Side-chain replacements in a minibinder against SycN

The target was the type III secretion chaperone SycN from Paracoccaceae.

Target sequence: MSRLGNAAKSTISQFAGTLGLTARESEDGSFGFDFSETGRLTVMPDSEGRHVLVSITRRTMLDGVVALARLAAMAGPLPDGRMVQAGLTSTDQPVLVIALPDQDFSVPTLDRALNDLRAIYDSLGF

Starting binder sequence: MRFEIQFFLFFTGFPDPKEGAREQRKILQENIDKIAREQGIDPEELREIQDDIFDRLEDVLSQ

This is the structural model for those sequences.
């Protein structure tokens, strides 16, 4: 399984530092951050190592498939060519993911991705 | 983390959500061996998970 390259890890560490946090890599190569309002942010490589996957999960009282249906209706290609997708975790909780090309992964683009995914959740009341 | 996120889909760009779900199901199932390999799970197990979720999704979208 792919792991994030040193440039991407440096980006994540810089991002964490702007928030007063420390970036810690999990055993699977992902990085996670828990935010009280946004939810859990996870950053990981795709299986081919060409993209960085930025995901947000939020807990919901909704049935997982109901949540998925609502999120998927807001997911899809963005005007700038990025792709937002919806899914479920193994615990039946919703997740939104956006893939960033590795060469475009930076603190500003990570922050923009975070805000774009947050906006979808917020618009649906999650 | 291997089974944490089961699959991803979207409905924007389809004529309606039910058609979106059917087309996304077709794409995922046509690529089931590749997806299962990337996630490190048995393709038959992944198919069962996908079938369950898509059957439930079809029910929700029929409301």
């Amino acid at each position: 399984m792919s792991r994030l390259g040193n440039a991407a890890k440096s980006t994540i560490s810089q991002f964490a530092g702007t928030l007063g946090l420390t970036a810690r890599e999990s055993e699977d190569g992902s990085f996670g951050f828990d935010f009280s309002e946004t939810g859990r942010l996870t950053v990981m490589p795709d299986s081919e190592g060409r993209h960085v996957l930025v995901s947000i999960t939020r807990r919901t009282m909704l049935d997982g498939v109901v949540a998925l249906a609502r999120l998927a209706a807001m997911a899809g290609p963005l005007p700038d060519g990025r792709m937002v997708q919806a899914g479920l975790t193994s615990t039946d909780q919703p997740v939104l993911v956006i893939a960033l090309p590795d060469q475009d992964f930076s603190v500003p683009t990570l922050d923009r991705a975070l805000n774009d995914l947050r906006a979808i959740y917020d618009s649906l009341g999650f | 983390m291997r089974f944490e996120i089961q699959f991803f889909l979207f409905f924007t760009g389809f004529p309606d959500p039910k058609e979106g779900a059917r087309e996304q199901r077709k794409i995922l199932q046509e690529n089931i061996d590749k997806i299962a390999r990337e996630q490190g799970i048995d393709p038959e197990e992944l198919r069962e998970i996908q079938d369950d979720i898509f059957d439930r999704l079809e029910d929700v979208l029929s409301q």

All structures and binding outcomes described here were computed, not measured.

In the first trial, Glu38Tyr appeared highly detrimental to predicted binding, and the starting design remained the template, the best design so far. Glu38, in the binder's first helix, had rested against Ser47 in a target loop and formed a hydrogen bond with it, although it also lay near the like charge of target Glu48. Tyrosine removed that charge, but the complex could no longer be modelled reliably. The bulky ring may have been unable to take over the carboxylate's role beside the serine.

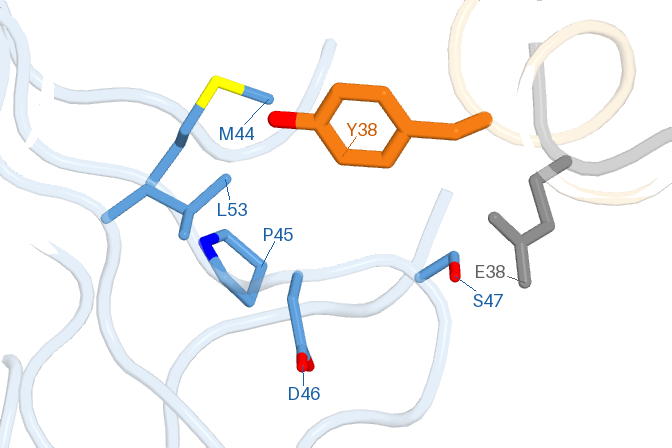
Glu38Tyr near target Met44, Asp46 and Ser47, with the old side chain in gray, the new one in orange and target residues in blue. These views use one predicted model apiece and draw its polar contacts as dashes; a bond that most other predictions lack is treated as absent in the text.

When Leu61Lys was introduced into the template, predicted binding declined sharply, and the replacement was discarded. Leu61, in the binder's second helix, had only grazed target Ala69, and the lysine variant yielded no dependable binding arrangement. So slight a contact hardly explains the loss. The leucine may have supported the binder's own fold, or a charge may have been unwelcome beside this nonpolar target helix.

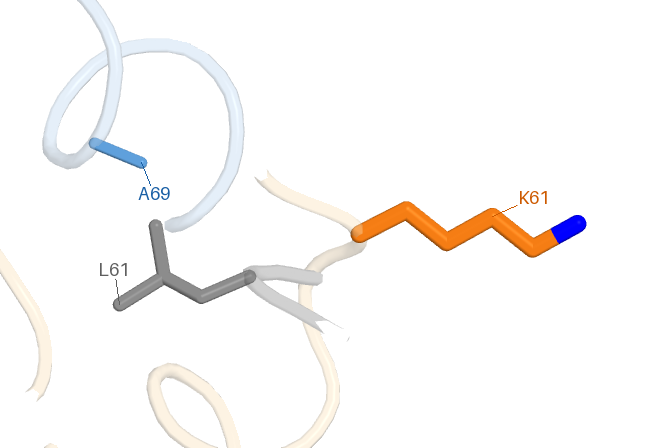
Leu61Lys beside target Ala69.

Val60Glu seemed to hurt binding in the model and was also set aside. Val60, in the second helix, had lain against target Val66. Glutamate reached both Val66 and Ala69, but the binder shifted. Its Leu57 and Leu61 gained contacts and its Phe7 formed a backbone hydrogen bond with target Leu88, while the bond from binder Glu4 to target Ser90 was lost, along with contacts from Phe7 to target Leu68 and Phe10 to target Ala75. A carboxylate is costly to strip of water, and these nonpolar neighbours probably offered little in return.

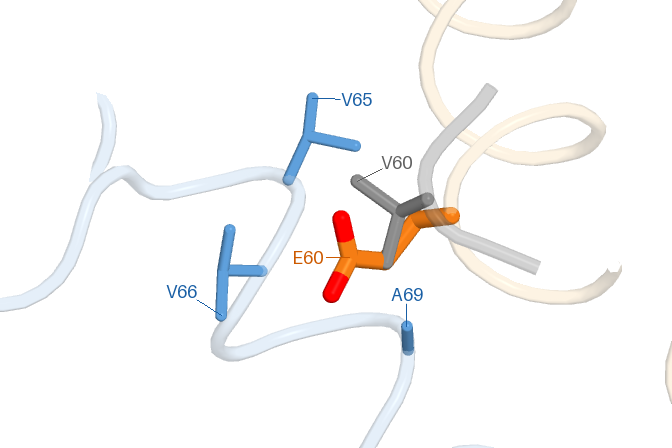
Val60Glu with target Val65, Val66 and Ala69.

Thr12Arg appeared beneficial to predicted binding and gave a new template. Thr12, in the loop after the binder's strand, had been hydrogen-bonded to the backbone of target Ala75. Arginine preserved the backbone-to-backbone bond, lay along target Met74 and Ala75, and formed a hydrogen bond to the backbone of target Pro77. Its long, partly aliphatic side chain can cover a surface while its tip donates hydrogen bonds, which plausibly outweighed the accompanying loss of contact between binder Phe7 and target Leu68.

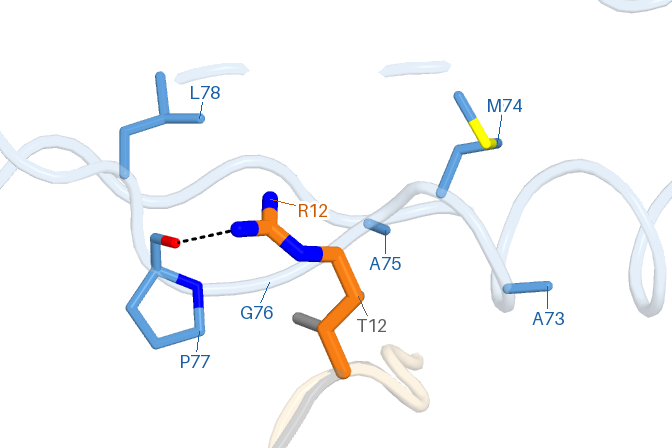
Thr12Arg alongside target Met74, Ala75, Gly76 and Pro77.

With Ile53Val introduced, predicted binding held steady, and the template kept isoleucine. Ile53, in the second helix, had nestled against target Leu88, whereas valine only brushed target Val65 and Leu68. Valine is a carbon smaller but still branched and hydrophobic, so that character may have mattered more than the particular contact with Leu88.

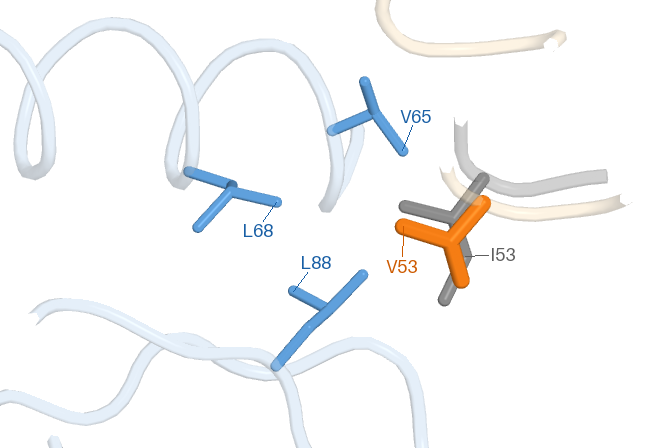
Ile53Val among target Val65, Leu68 and Leu88.

Leu9Phe seemed to hurt modelled binding badly and was not retained. Leu9, in the binder's strand, had touched target Leu68 and formed a backbone hydrogen bond with target Ala86. Phenylalanine kept both interactions and also reached target Ala72. Nearby, binder Phe11 lost target Ala69, and binder Arg12 exchanged target Met74 for Gly76. These modest changes do not account well for so large a decline, although the rigid ring may have crowded a space suited to leucine.

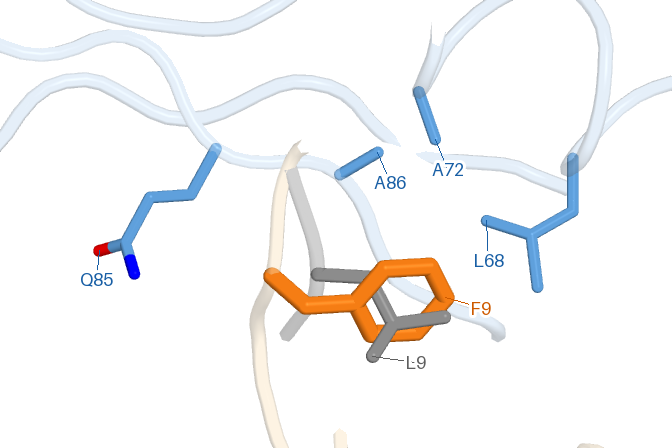
Leu9Phe with target Leu68, Ala72, Gln85 and Ala86.

Phe7Val appeared beneficial to computed binding and was carried forward with Arg12. In the template, this strand phenylalanine had made only glancing contact with target Ala86, Gly87 and Leu88. Valine settled against Gly87. Elsewhere, binder Gln6 gained contact with target Ser90, Leu9 reached target Ala72, and Lys34 recovered a salt bridge with target Glu48 seen in the starting design. Valine favors strand conformations, and its compact shape may have let the binder's strand sit more snugly against the target's.

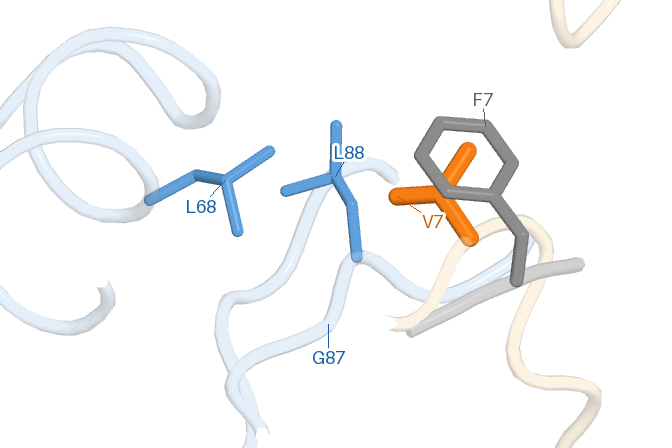
Phe7Val near target Leu68, Gly87 and Leu88.

When Ile53Ser was introduced into this template, predicted binding fell steeply, so isoleucine stayed. The contact with target Leu88 gave way to a complex that could not be placed with any certainty. Since valine had been tolerated here, the likely difficulty was that small, polar serine supplied too little hydrophobic bulk, whether for the interface or for the binder's own core.

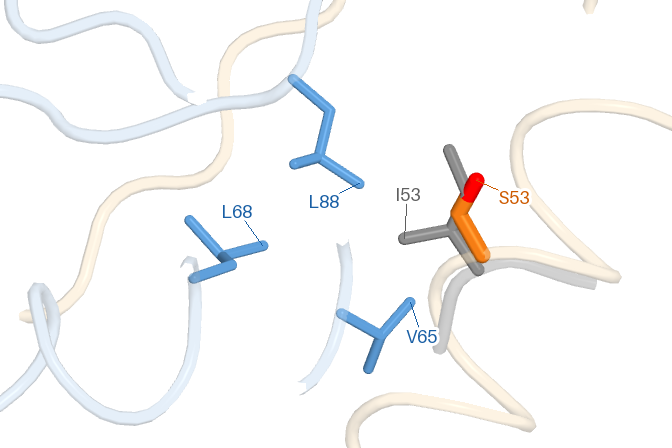
Ile53Ser among target Val65, Leu68 and Leu88.

Leu57Phe seemed very damaging to predicted binding and was rejected. Leu57, one turn farther along the second helix, had fitted against target Val65 and Ala69. No trustworthy arrangement emerged with phenylalanine. Both residues are hydrophobic, so shape was the more probable cause, with a broad ring fitting poorly where the helices met.

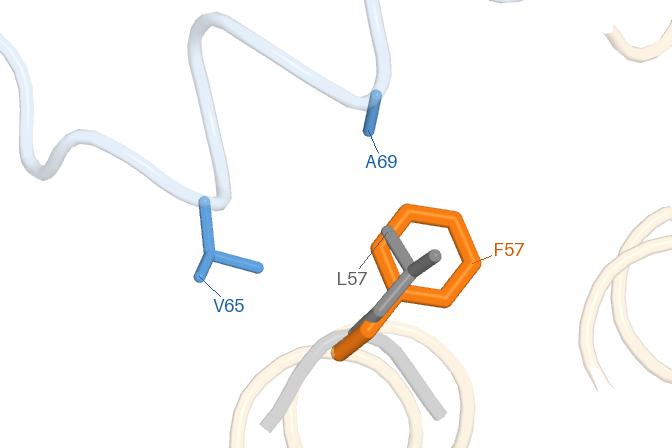
Leu57Phe facing target Val65 and Ala69.

Gln50Leu appeared detrimental to predicted binding, and the template was unchanged. Neither glutamine nor leucine at this position in the second helix made a lasting contact with the target. The only change noted elsewhere was that binder Glu38 came close to the like charge of target Glu48. That repulsion may have contributed, but the contacts give no clear explanation.

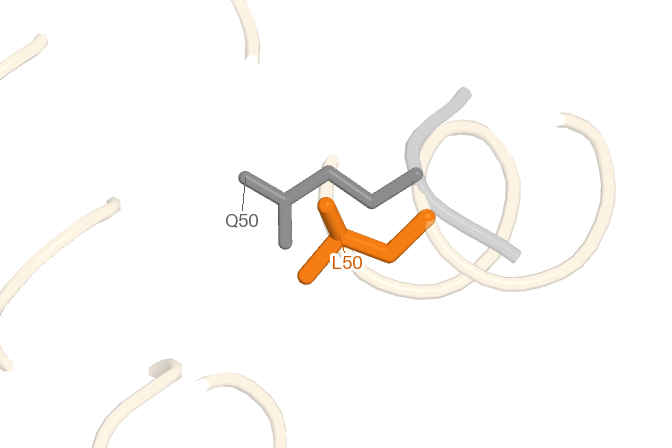
Gln50Leu, with no target residue near enough to be drawn.

On introduction of Gln6Tyr, predicted binding improved, and the variant became the template, now carrying Tyr6, Val7 and Arg12. Gln6, in the binder's strand, had formed a backbone hydrogen bond with target Leu88 and touched target Ser90. Tyrosine maintained both and extended over target Thr89. Binder Phe3 also gained contact with target Met44, and Glu4 with Ser90, although Val60 parted from target Val66. The ring probably covered more of this mildly polar surface while leaving the strand pairing intact.

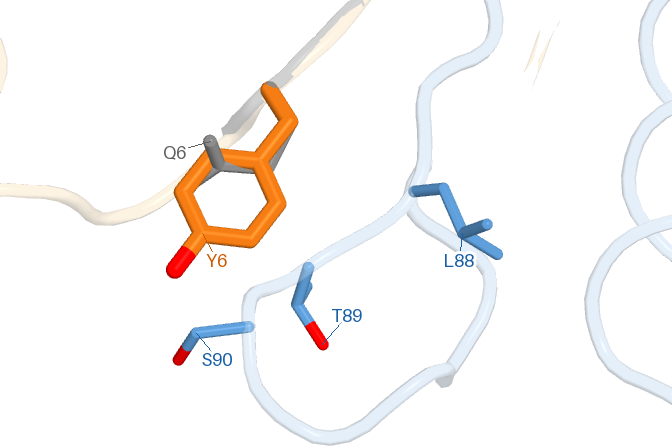
Gln6Tyr alongside target Leu88, Thr89 and Ser90.

Val7Ala seemed to weaken predicted binding greatly, so valine was kept. Alanine gave up the contact with target Gly87, though it formed a backbone hydrogen bond with target Leu88. Binder Phe3 gained target Thr89, but Glu4 lost its close fit against target Ser90 and Leu57 lost target Val65. Together with the earlier phenylalanine, this suggested a preference for intermediate size, with alanine too small to fill the space over the glycine and less inclined to form a strand.

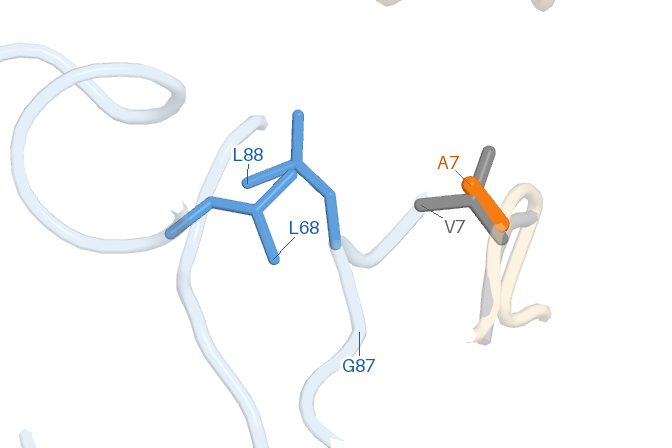
Val7Ala near target Leu68, Gly87 and Leu88.

Phe10Tyr appeared inconsequential for predicted binding and was not adopted. Phe10, just beyond the binder's strand, had spread across target Ala75, Gly76, Pro77 and Met83, and tyrosine covered the same residues. The shared ring presumably did the work, while the hydroxyl found room but no hydrogen-bonding partner on the target.

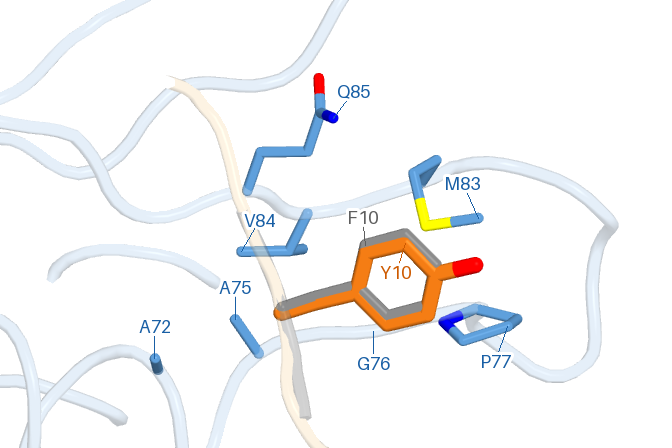
Phe10Tyr with target Ala75, Gly76, Pro77 and Met83.

When Leu9Phe was introduced again, now alongside Tyr6 and Val7, predicted binding once more dropped heavily, and leucine was retained. Both side chains touched target Leu68 and Ala72, and the backbone bond to target Ala86 persisted. Binder Arg12 traded its packing against target Met74 for a hydrogen bond to that residue's backbone, and Val60 regained target Val66. Again the contacts explained little, but a similar decline in two templates strengthened the inference that the site suited leucine's shape.

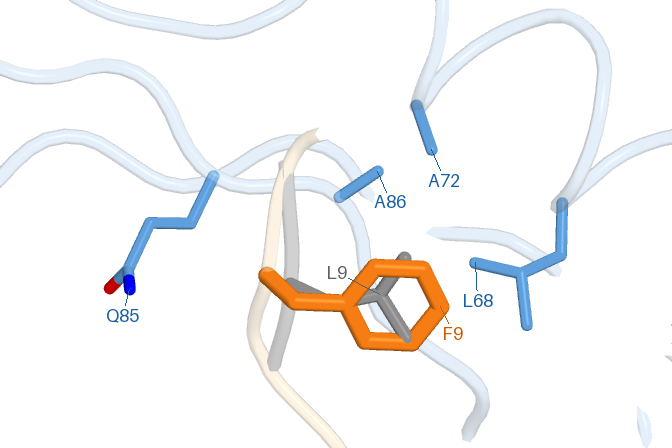
Leu9Phe in the Tyr6 template, with target Leu68, Ala72, Gln85 and Ala86.

Leu9Arg seemed to hurt modelled binding severely and was dropped. Arginine held no stable contact with the target, forfeiting Leu68, Ala72 and the backbone bond to Ala86. The binder moved, with Phe3 leaving target Met44 and Tyr6 leaving target Thr89 and Ser90, although Val60 regained target Val66. Arginine had been favorable beside accessible backbone at position 12, but here its length and charge probably could not be accommodated in a close, nonpolar site.

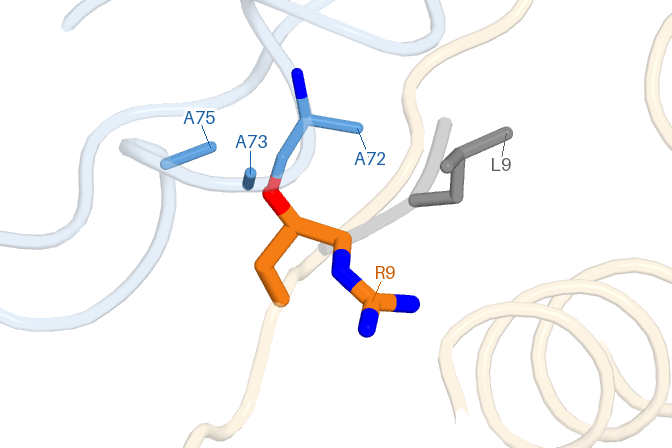
Leu9Arg near target Ala72, Ala73 and Ala75, with the old binder superimposed on the new arrangement.

Leu57Phe, revisited in the current template, appeared strongly detrimental to predicted binding and was again rejected. This time a complex could be modelled, in which phenylalanine kept target Ala69 but exchanged Val65 for Leu68. Binder Tyr6 lost target Thr89, while Arg12 gained hydrogen bonds to the backbone of target Met74, Ala75 and Gly76. Those bonds evidently did not compensate for what was probably a poorer fit between the helices.

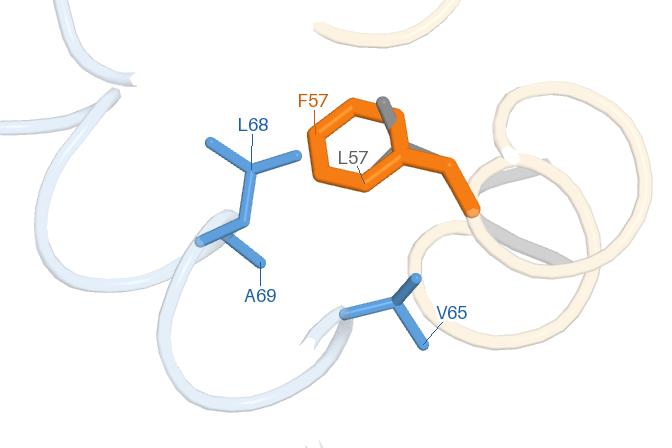
Leu57Phe in the Tyr6 template, with target Val65, Leu68 and Ala69.

The best design overall combined Thr12Arg, Phe7Val and Gln6Tyr. It was predicted to bind far better than the starting design, and its interface was modelled with confidence.

Final binder sequence: MRFEIYVFLFFRGFPDPKEGAREQRKILQENIDKIAREQGIDPEELREIQDDIFDRLEDVLSQ

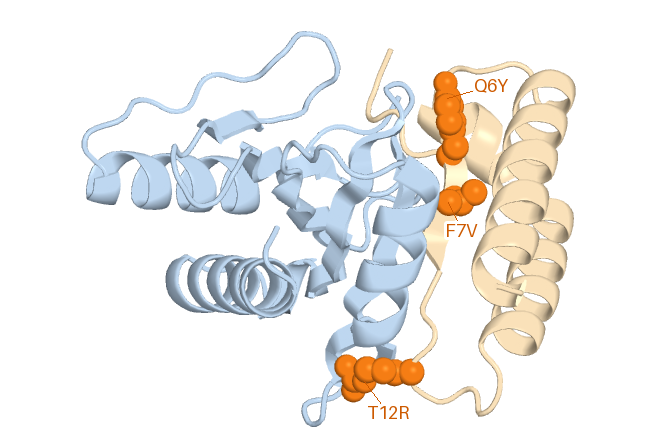
The final complex, with the target in pale blue, the binder in pale orange and the side chains that differ from the start as orange spheres.

For this target, the predictions favored a binder strand and its flanking loops anchored by backbone hydrogen bonds to target Ser90, Leu88, Ala86, Ala72 and Ala75. Along that segment they favored tyrosine at position 6 over target Thr89 and Ser90, compact valine at 7 against target Gly87, and leucine at 9 against target Leu68 and Ala72. Either phenylalanine or tyrosine served at 10, near target Pro77 and Met83, and arginine suited 12, along the target's backbone from Met74 to Pro77. Binder Phe3, Ile5, Phe8 and Phe11 also lay in the interface but were never varied.

In the binder's helices, the predictions favored keeping Glu38 beside target Ser47, isoleucine or valine at 53, and leucine at 57 against target Val65 and Ala69. The untested Arg56 formed salt bridges with target Asp63 and Asp92. The predictions disfavored phenylalanine at 7, 9 and 57, tyrosine at 38, alanine at 7, serine at 53, leucine at 50, and the charged residues tried at 9, 60 and 61. Across the nonpolar part of the site, matching a side chain's size and shape to the available space appeared to matter more than adding contacts.